# A minibinder against the strand, helix and loop surface of RusA

The binder covered a surface of the target formed by a β-strand, a neighbouring helical stretch and a loop leading into the strand. The target was endodeoxyribonuclease RusA from an unclassified Caudoviricetes phage, and the binder was a 65-residue miniprotein.

Target sequence: MTKVKFDIAGQVPSKKNNKRILKNSRTGKMFIASSEKFNEWHNQSMMDLCFRLNKDRGIFRDKQVEIELTFYNSDNRRHDLDNMTSSVLDLLVDAEFIDDDCCRVVSKVTVIFGGVDRQAPRVEVEINSVERK

Starting binder: MPRRPDRYLLIATVDYRDADGRRVRRRYPTVISRAQAESGRVGRLRLFLYPRAFAITFEVIPLED

Predicted starting complex, target first:
Amino acid sequence: MTKVKFDIAGQVPSKKNNKRILKNSRTGKMFIASSEKFNEWHNQSMMDLCFRLNKDRGIFRDKQVEIELTFYNSDNRRHDLDNMTSSVLDLLVDAEFIDDDCCRVVSKVTVIFGGVDRQAPRVEVEINSVERK
Amino acid sequence: MPRRPDRYLLIATVDYRDADGRRVRRRYPTVISRAQAESGRVGRLRLFLYPRAFAITFEVIPLED
Repeated sequence: MTKVKFDIAGQVPSKKNNKRILKNSRTGKMFIASSEKFNEWHNQSMMDLCFRLNKDRGIFRDKQVEIELTFYNSDNRRHDLDNMTSSVLDLLVDAEFIDDDCCRVVSKVTVIFGGVDRQAPRVEVEINSVERK
Repeated sequence: MPRRPDRYLLIATVDYRDADGRRVRRRYPTVISRAQAESGRVGRLRLFLYPRAFAITFEVIPLED
């Protein structure tokens, strides 16, 4: 069994209506763009994970995993944990910590409401490989 | 490698505190189709259904024929 634990700094984005419809200037095709806050968080987190944890990327390739997420929010405002969880899973796929966020790859997800930490908003991530039965 | 089953068991385990402050754990099993299980994220996490929960686990288990 392989286990990796780390945190991702910052308030995980939970925007529910920040998507925008934009036009690709090269092709003319319409598409839905992610929010500016999501893009900023995602890009910063990608750079951090790739710099700090590069040797851990790819260790779960071709593996089924179980994931635990503990969220610490920057304030008491309503934060949609569904959207926050999705944001983290998208990041983990893009950073190559997991192959995909579907049930064939991620068979168990635990989401923990850690409360508010104004000094260090973050998500703590734990990924474990699943042994075949 | 296991084959892709036609059905999965989705188990939601909800941890919350009762009126006395005791930790309570409830499990909610549901049978879902392969299409539902593989349509993306581990179910559409229905966290809004469990507003007093401090932790929720979603687990998907293949059902053998």

At the start, the binder's third strand ran antiparallel to target residues Ser107 to Phe113, held by backbone hydrogen bonds. Its second helix lay against target Leu81, Asp82 and Ser86, while its first helix met Cys103 and Arg104 in the target loop.

All structures and binding outcomes here were computed, not measured. Each step made one substitution in the template, meaning the best design up to that point.

## The paired strand and its surroundings

Step 1 was F54Y, and its predicted effect on binding, judged against the template, was neutral. Binder Phe54, in the third strand, made a backbone hydrogen bond with target Phe113, which tyrosine kept. The added hydroxyl found no partner on the target. Elsewhere, binder Ala37 lost contact with target Cys103, and binder Arg41 lost its hydrogen bond to target Ser86. The template stayed.

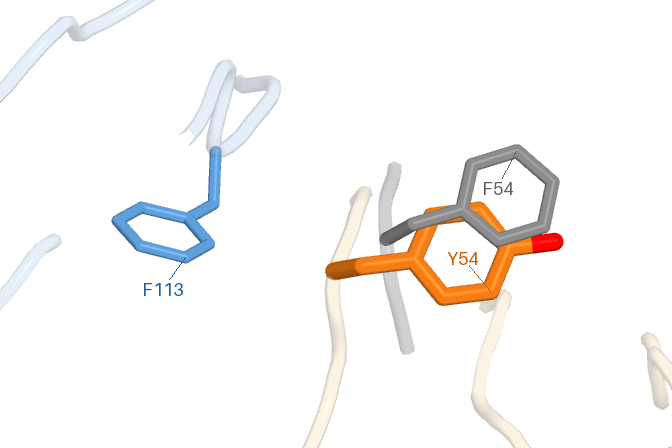
F54Y beside target Phe113, with the old side chain in gray, the new one in orange and target residues in blue. Each close-up shows one of several predicted models, with close polar atoms joined by dashes; only those that persist from model to model count as bonds in the text.

In step 2, the M1Y change seemed to do nothing for predicted binding. Met1, at the binder's N-terminus, only grazed target Arg132, and tyrosine made no lasting contact. The position probably lay too far out to matter, and methionine was retained.

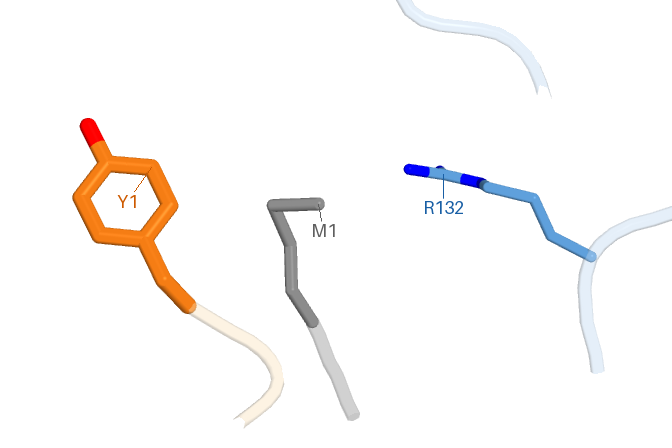
M1Y with target Arg132.

Predicted affinity after L45V, in step 3, was essentially unchanged. Leu45, in the binder's second helix, brushed target Asp82, whereas the shorter valine made no stable contact. Binder Leu47 also came away from Asp82, as it had in step 2. Both contacts appeared dispensable in this pose, and the template was unaltered.

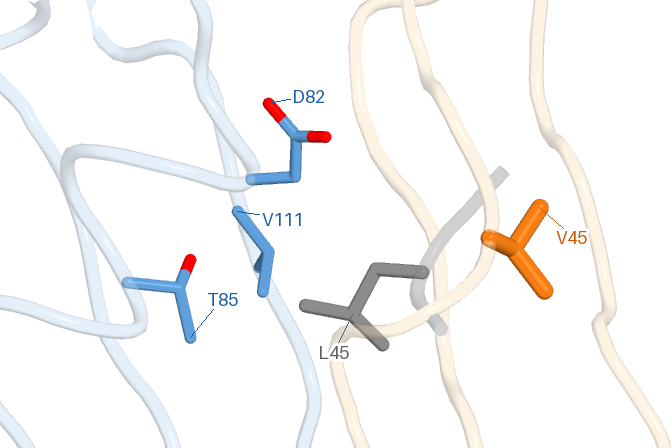
L45V with target Asp82, Thr85 and Val111.

With V60L in step 4, binding came out weaker than for the template in the prediction. Val60 ended the binder's paired strand, resting against target Cys103 and hydrogen bonding to the Ser107 backbone. The leucine variant could not be placed reliably on the target, so any explanation is tentative. Leucine is longer and lacks the β-branching that suits valine to strands. It was not adopted.

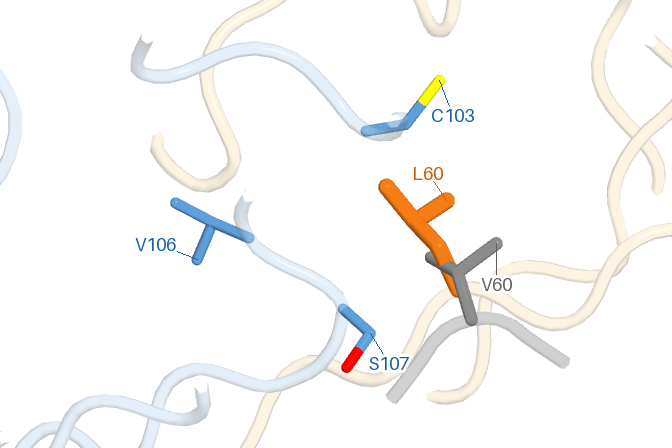
V60L with target Cys103, Val106 and Ser107.

The predicted effect of F58I, in step 5, was an improvement over the template. Phe58, in the binder's third strand, had engaged target Val109 only through a backbone hydrogen bond. Isoleucine kept that bond and added close contact with Val109, suggesting that a compact, branched hydrocarbon fitted better than a flat ring. The gain came despite losing the same Ala37 and Arg41 contacts as in step 1. This design became the template.

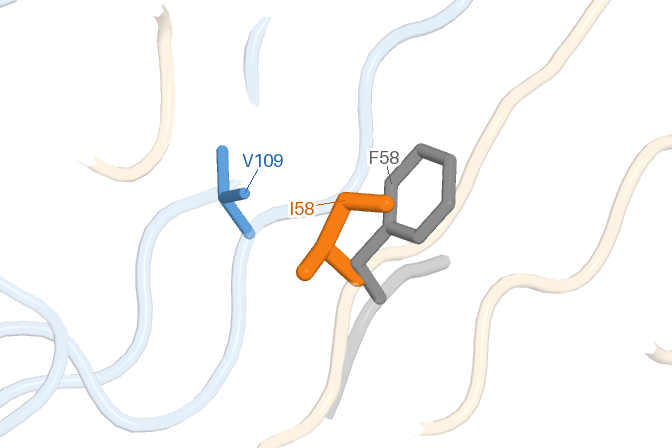
F58I with target Val109.

## The second helix and the strand beside it

In step 6, the R46W change seemed to hurt predicted binding. Neither arginine nor tryptophan at this position in the binder's second helix held a consistent contact with the target, but the pose moved. Binder Ala37 lost a backbone hydrogen bond to target Cys103, binder Glu38 lost its close contact with target Arg104, and binder Arg41 lost a salt bridge to target Asp90. The bulky indole may have acted indirectly, by changing how the helix sat. Arg46 remained.

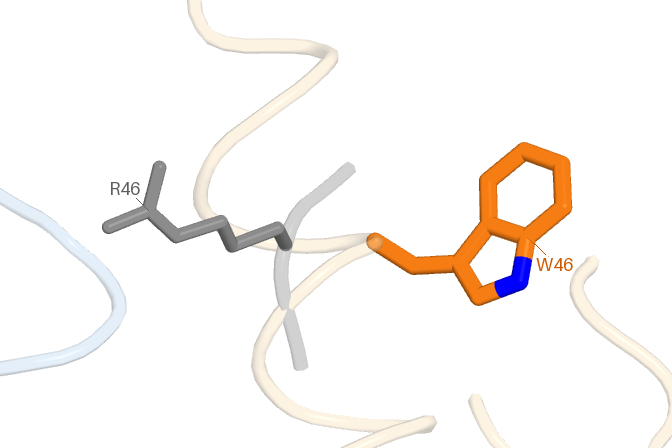
R46W, with the old binder laid onto the new pose and no target residue close enough to draw.

Step 7 tried F54Y on the template carrying Ile58, and predicted affinity was again about the same. The backbone hydrogen bond to target Phe113 persisted with nothing added, consistent with a position that bound through its main chain. Phe54 was kept.

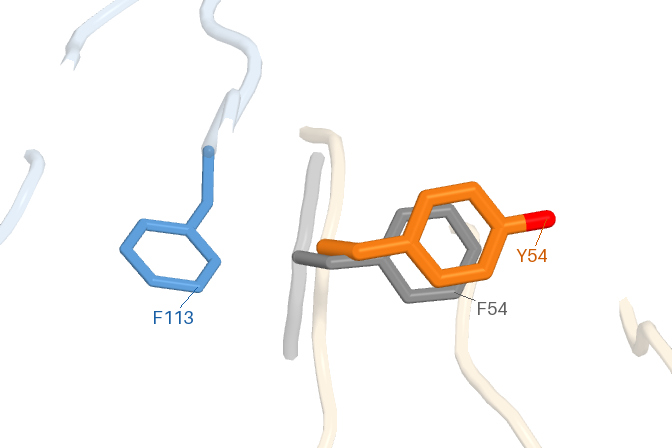
F54Y with target Phe113, in the Ile58 background.

With I56V in step 8, modelled binding came out about equal to the template. Both residues, midway along the binder's paired strand, made the backbone hydrogen bond to target Val111. Valine is one carbon smaller but still hydrophobic and β-branched, which probably sufficed, although binder Val42 lost contact with target Cys103. Ile56 stayed.

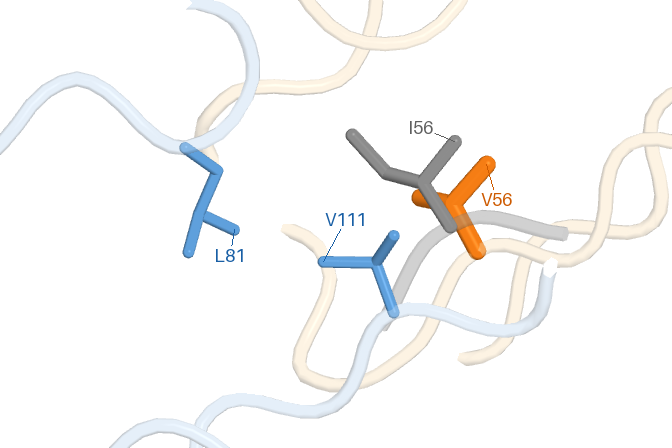
I56V with target Leu81 and Val111.

The computed effect of R44D, in step 9, was neutral. Arg44, in the binder's second helix, sat near the similarly charged target Lys15. Aspartate removed that pairing and formed a hydrogen bond with target Ser86. Both changes looked favourable, but exposed polar groups compete with water and may gain little. The substitution was not carried forward.

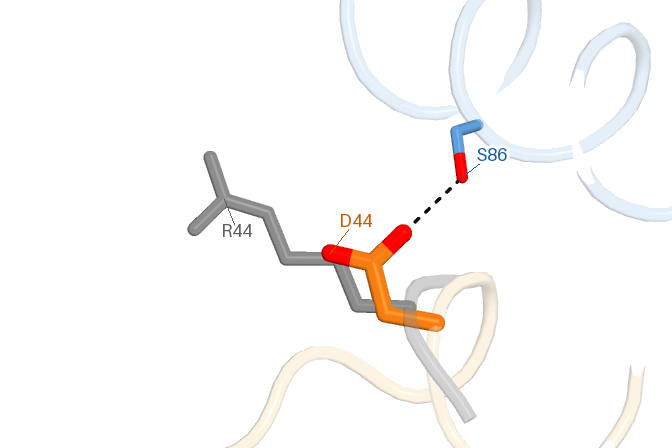
R44D with target Ser86.

In step 10, the A53W change seemed to weaken predicted binding. Ala53, in the loop before the binder's third strand, lay just within reach of target Leu81. Tryptophan pressed against both Leu81 and Phe113, plausible hydrophobic partners. However, binder Ala55 lost contact with target Ile112, binder Glu38 with target Arg104, and binder Val42 lost its backbone hydrogen bond to target Asp101. Accommodating the ring apparently cost more across the interface than it gained locally, and alanine was retained.

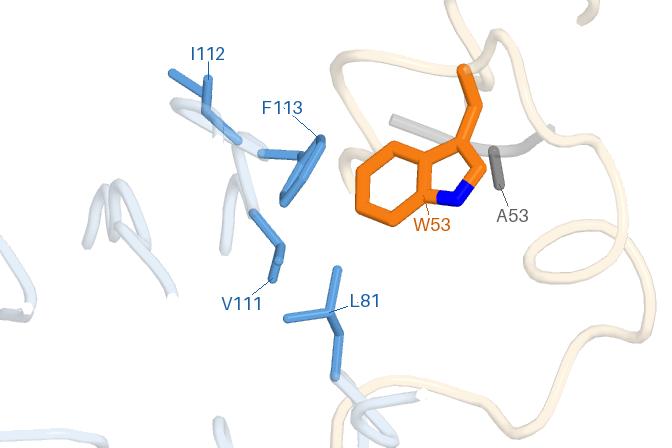
A53W with target Leu81, Val111, Ile112 and Phe113.

Predicted affinity after I56F, in step 11, was roughly unchanged. Phenylalanine preserved the backbone bond to target Val111, and its ring reached target Leu81, Asp82, Thr85 and Val111. Meanwhile, binder Thr57 lost its hydrogen bond to target Thr110, which may have offset the extra packing. There was room for a larger hydrophobic residue but no evident reward, so the template stood.

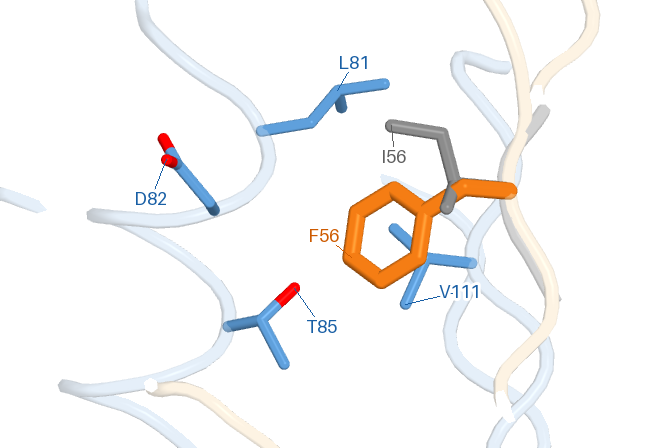
I56F with target Leu81, Asp82, Thr85 and Val111.

With E59V in step 12, predicted binding came out level with the template. Binder Glu59 lay against target Lys108 without forming a salt bridge, and valine kept the contact, suggesting that the charge was unnecessary. New contacts elsewhere, including a salt bridge from binder Arg44 to target Asp90, brought no net benefit. Glu59 remained.

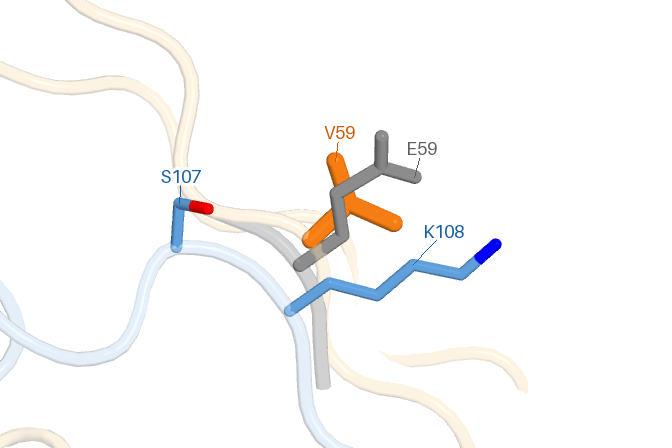
E59V with target Ser107 and Lys108.

The modelled effect of L45K, in step 13, was neutral. Like leucine, lysine only skimmed target Asp82, forming no salt bridge despite its opposite charge. The pose shifted: binder Arg44 engaged target Ser86 and binder Tyr8 reached target Cys103, while binder Arg41 gave up its salt bridges to target Asp90 and Asp101. These interactions appeared interchangeable, and the template was kept.

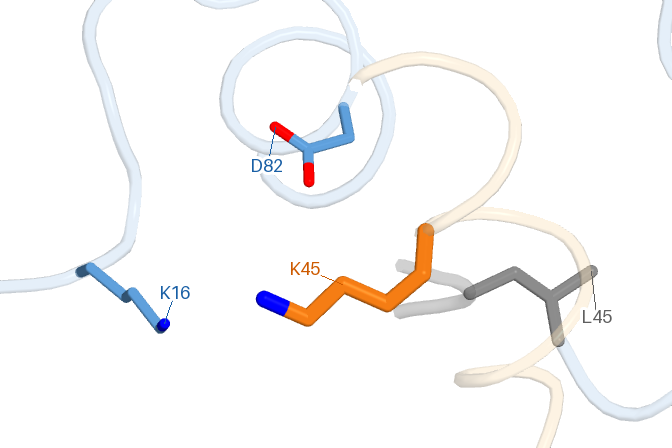
L45K with target Lys16 and Asp82.

In step 14, the I56R change seemed to hurt predicted binding severely. Binder Ile56 had paired with target Val111, but the arginine variant yielded no dependable pose, leaving its contacts unknown. Since valine and phenylalanine were tolerated, the likely problem was a long, charged side chain beside target Leu81 and Val111, even with acidic residues nearby. It was discarded.

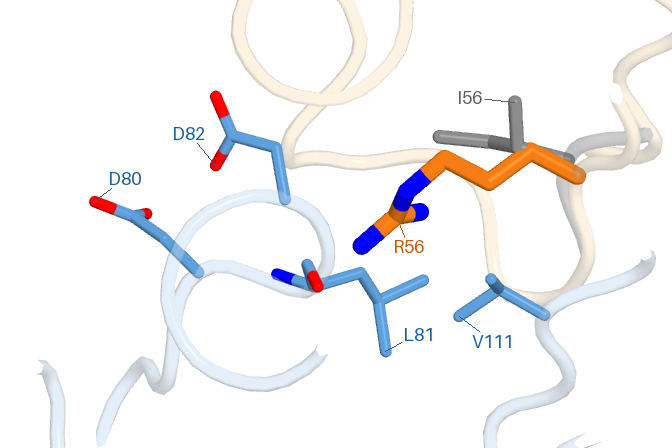
I56R laid onto the earlier design's pose, with target Asp80, Leu81, Asp82 and Val111.

Predicted affinity after I58H, in step 15, was greatly reduced. Binder Ile58 had supplied both a backbone bond and nonpolar contact to target Val109, and with histidine the placement of the binder became uncertain. Phenylalanine had fared much better here, so the imidazole's polarity was a more plausible cause than ring shape alone. Ile58 stayed.

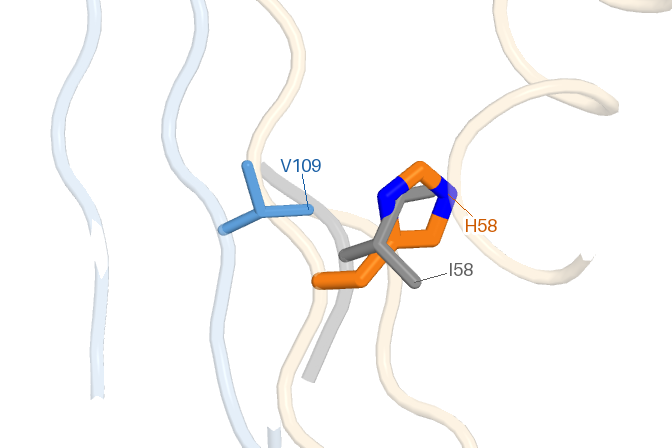
I58H laid onto the earlier design's pose, with target Val109.

## The target loop around Cys103

With R41I in step 16, predicted binding came out far stronger than for the template. Arg41, early in the binder's second helix, had formed salt bridges with target Asp90 and Asp101 while lying near the positive Lys15. Isoleucine instead settled against target Cys103, Val106 and Val109 and made a backbone hydrogen bond to Asp101.

The pose shifted with it. Binder Val42 handed over its contacts with Asp101, Cys103 and Val106 and moved against target Asp82 and Thr85, while binder Ser39 gained a backbone hydrogen bond to Cys103. Covering the hydrophobic patch with isoleucine, and reseating the helix, probably outweighed the lost salt bridges. This design became the template.

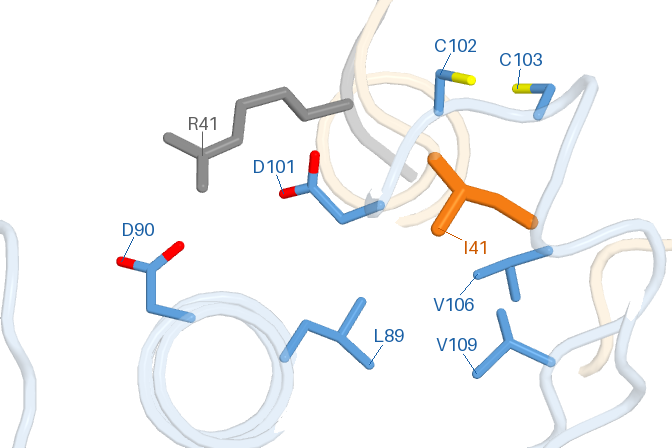
R41I with target Leu89, Asp90, Asp101, Cys102, Cys103, Val106 and Val109.

Step 17 tried V60L on this template, and the predicted effect was a reduction in binding. This time leucine kept valine's contacts with target Cys103 and Ser107, and binder Tyr8 and Glu38 also reached Cys103. However, binder Ala37 lost its backbone hydrogen bonds to Cys103 and Arg104, and binder Arg4 came away from Arg104. The larger side chain may have crowded the loop, which would also fit step 4. Val60 was retained.

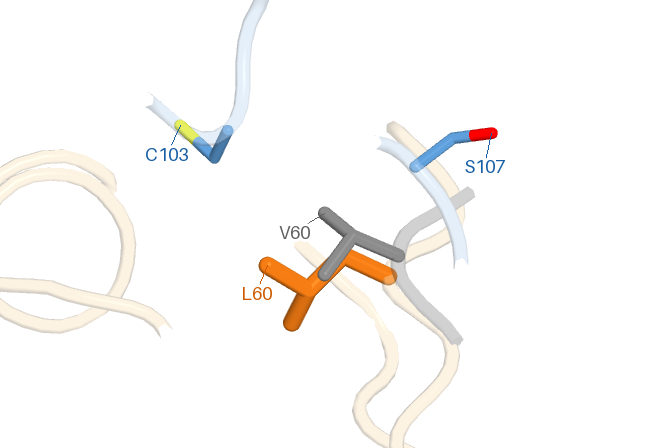
V60L with target Cys103 and Ser107, in the Ile41 background.

In step 18, the S39A change seemed to lower predicted binding. Ser39, in the loop between the binder's first and second helices, made a backbone hydrogen bond with target Cys103. Alanine lost steady contact with the target, while binder Leu45 gained contact with target Thr85. Because alanine has the same backbone groups, the effect was presumably indirect, perhaps through the hydroxyl's role in shaping the turn. Serine stayed.

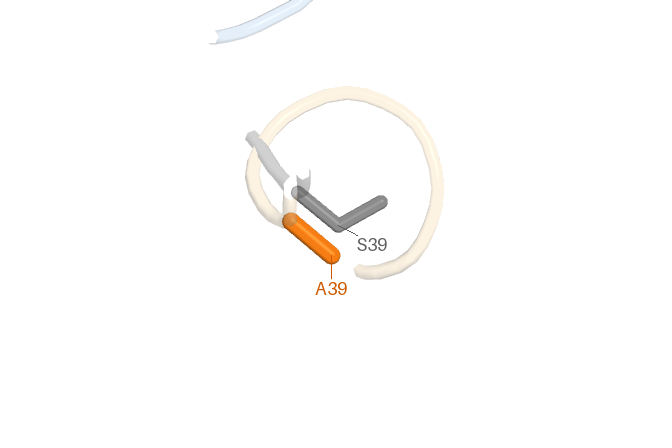
S39A, with no target residue close enough to draw.

## The complex as a whole

The best design was the template from step 16, carrying F58I and R41I. It was predicted to bind far better than the starting design, with a confidently modelled interface.

Final binder: MPRRPDRYLLIATVDYRDADGRRVRRRYPTVISRAQAESGIVGRLRLFLYPRAFAITIEVIPLED

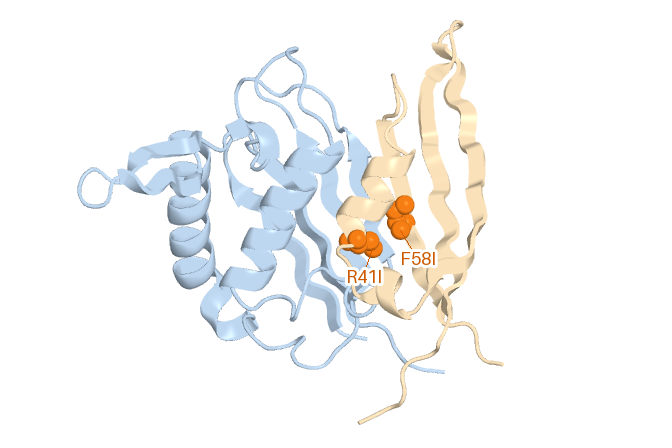
The whole final complex, with the target in pale blue, the binder in pale orange and the side chains changed by R41I and F58I as orange spheres.

The predictions favoured a binder that paired its backbone with the target strand, with binder positions 54, 56, 58 and 60 bonded to Phe113, Val111, Val109 and Ser107 respectively. Position 56 accepted hydrophobic side chains of varied size, position 58 did best with isoleucine, and position 60 preferred valine to leucine. Positions 54 and 59 tolerated the alternatives tried.

The largest predicted gain came from isoleucine at binder position 41, against target Cys103, Val106 and Val109. Around it, binder Ala37 and Ser39 held the target loop through backbone bonds, and binder Glu38 formed a salt bridge with target Arg104. In the final pose, binder Val42, Leu45, Arg46 and Leu49 covered the target's helical stretch around Asp82, with Arg46 forming a salt bridge to it. Position 45 had been permissive, but was varied only before the helix moved.

The predictions argued against arginine at binder position 56, histidine at 58, tryptophan at 46 or 53, and alanine in place of Ser39. Overall, they favoured compact hydrophobic side chains that left the backbone hydrogen bonds intact over added bulk or exposed charge pairs.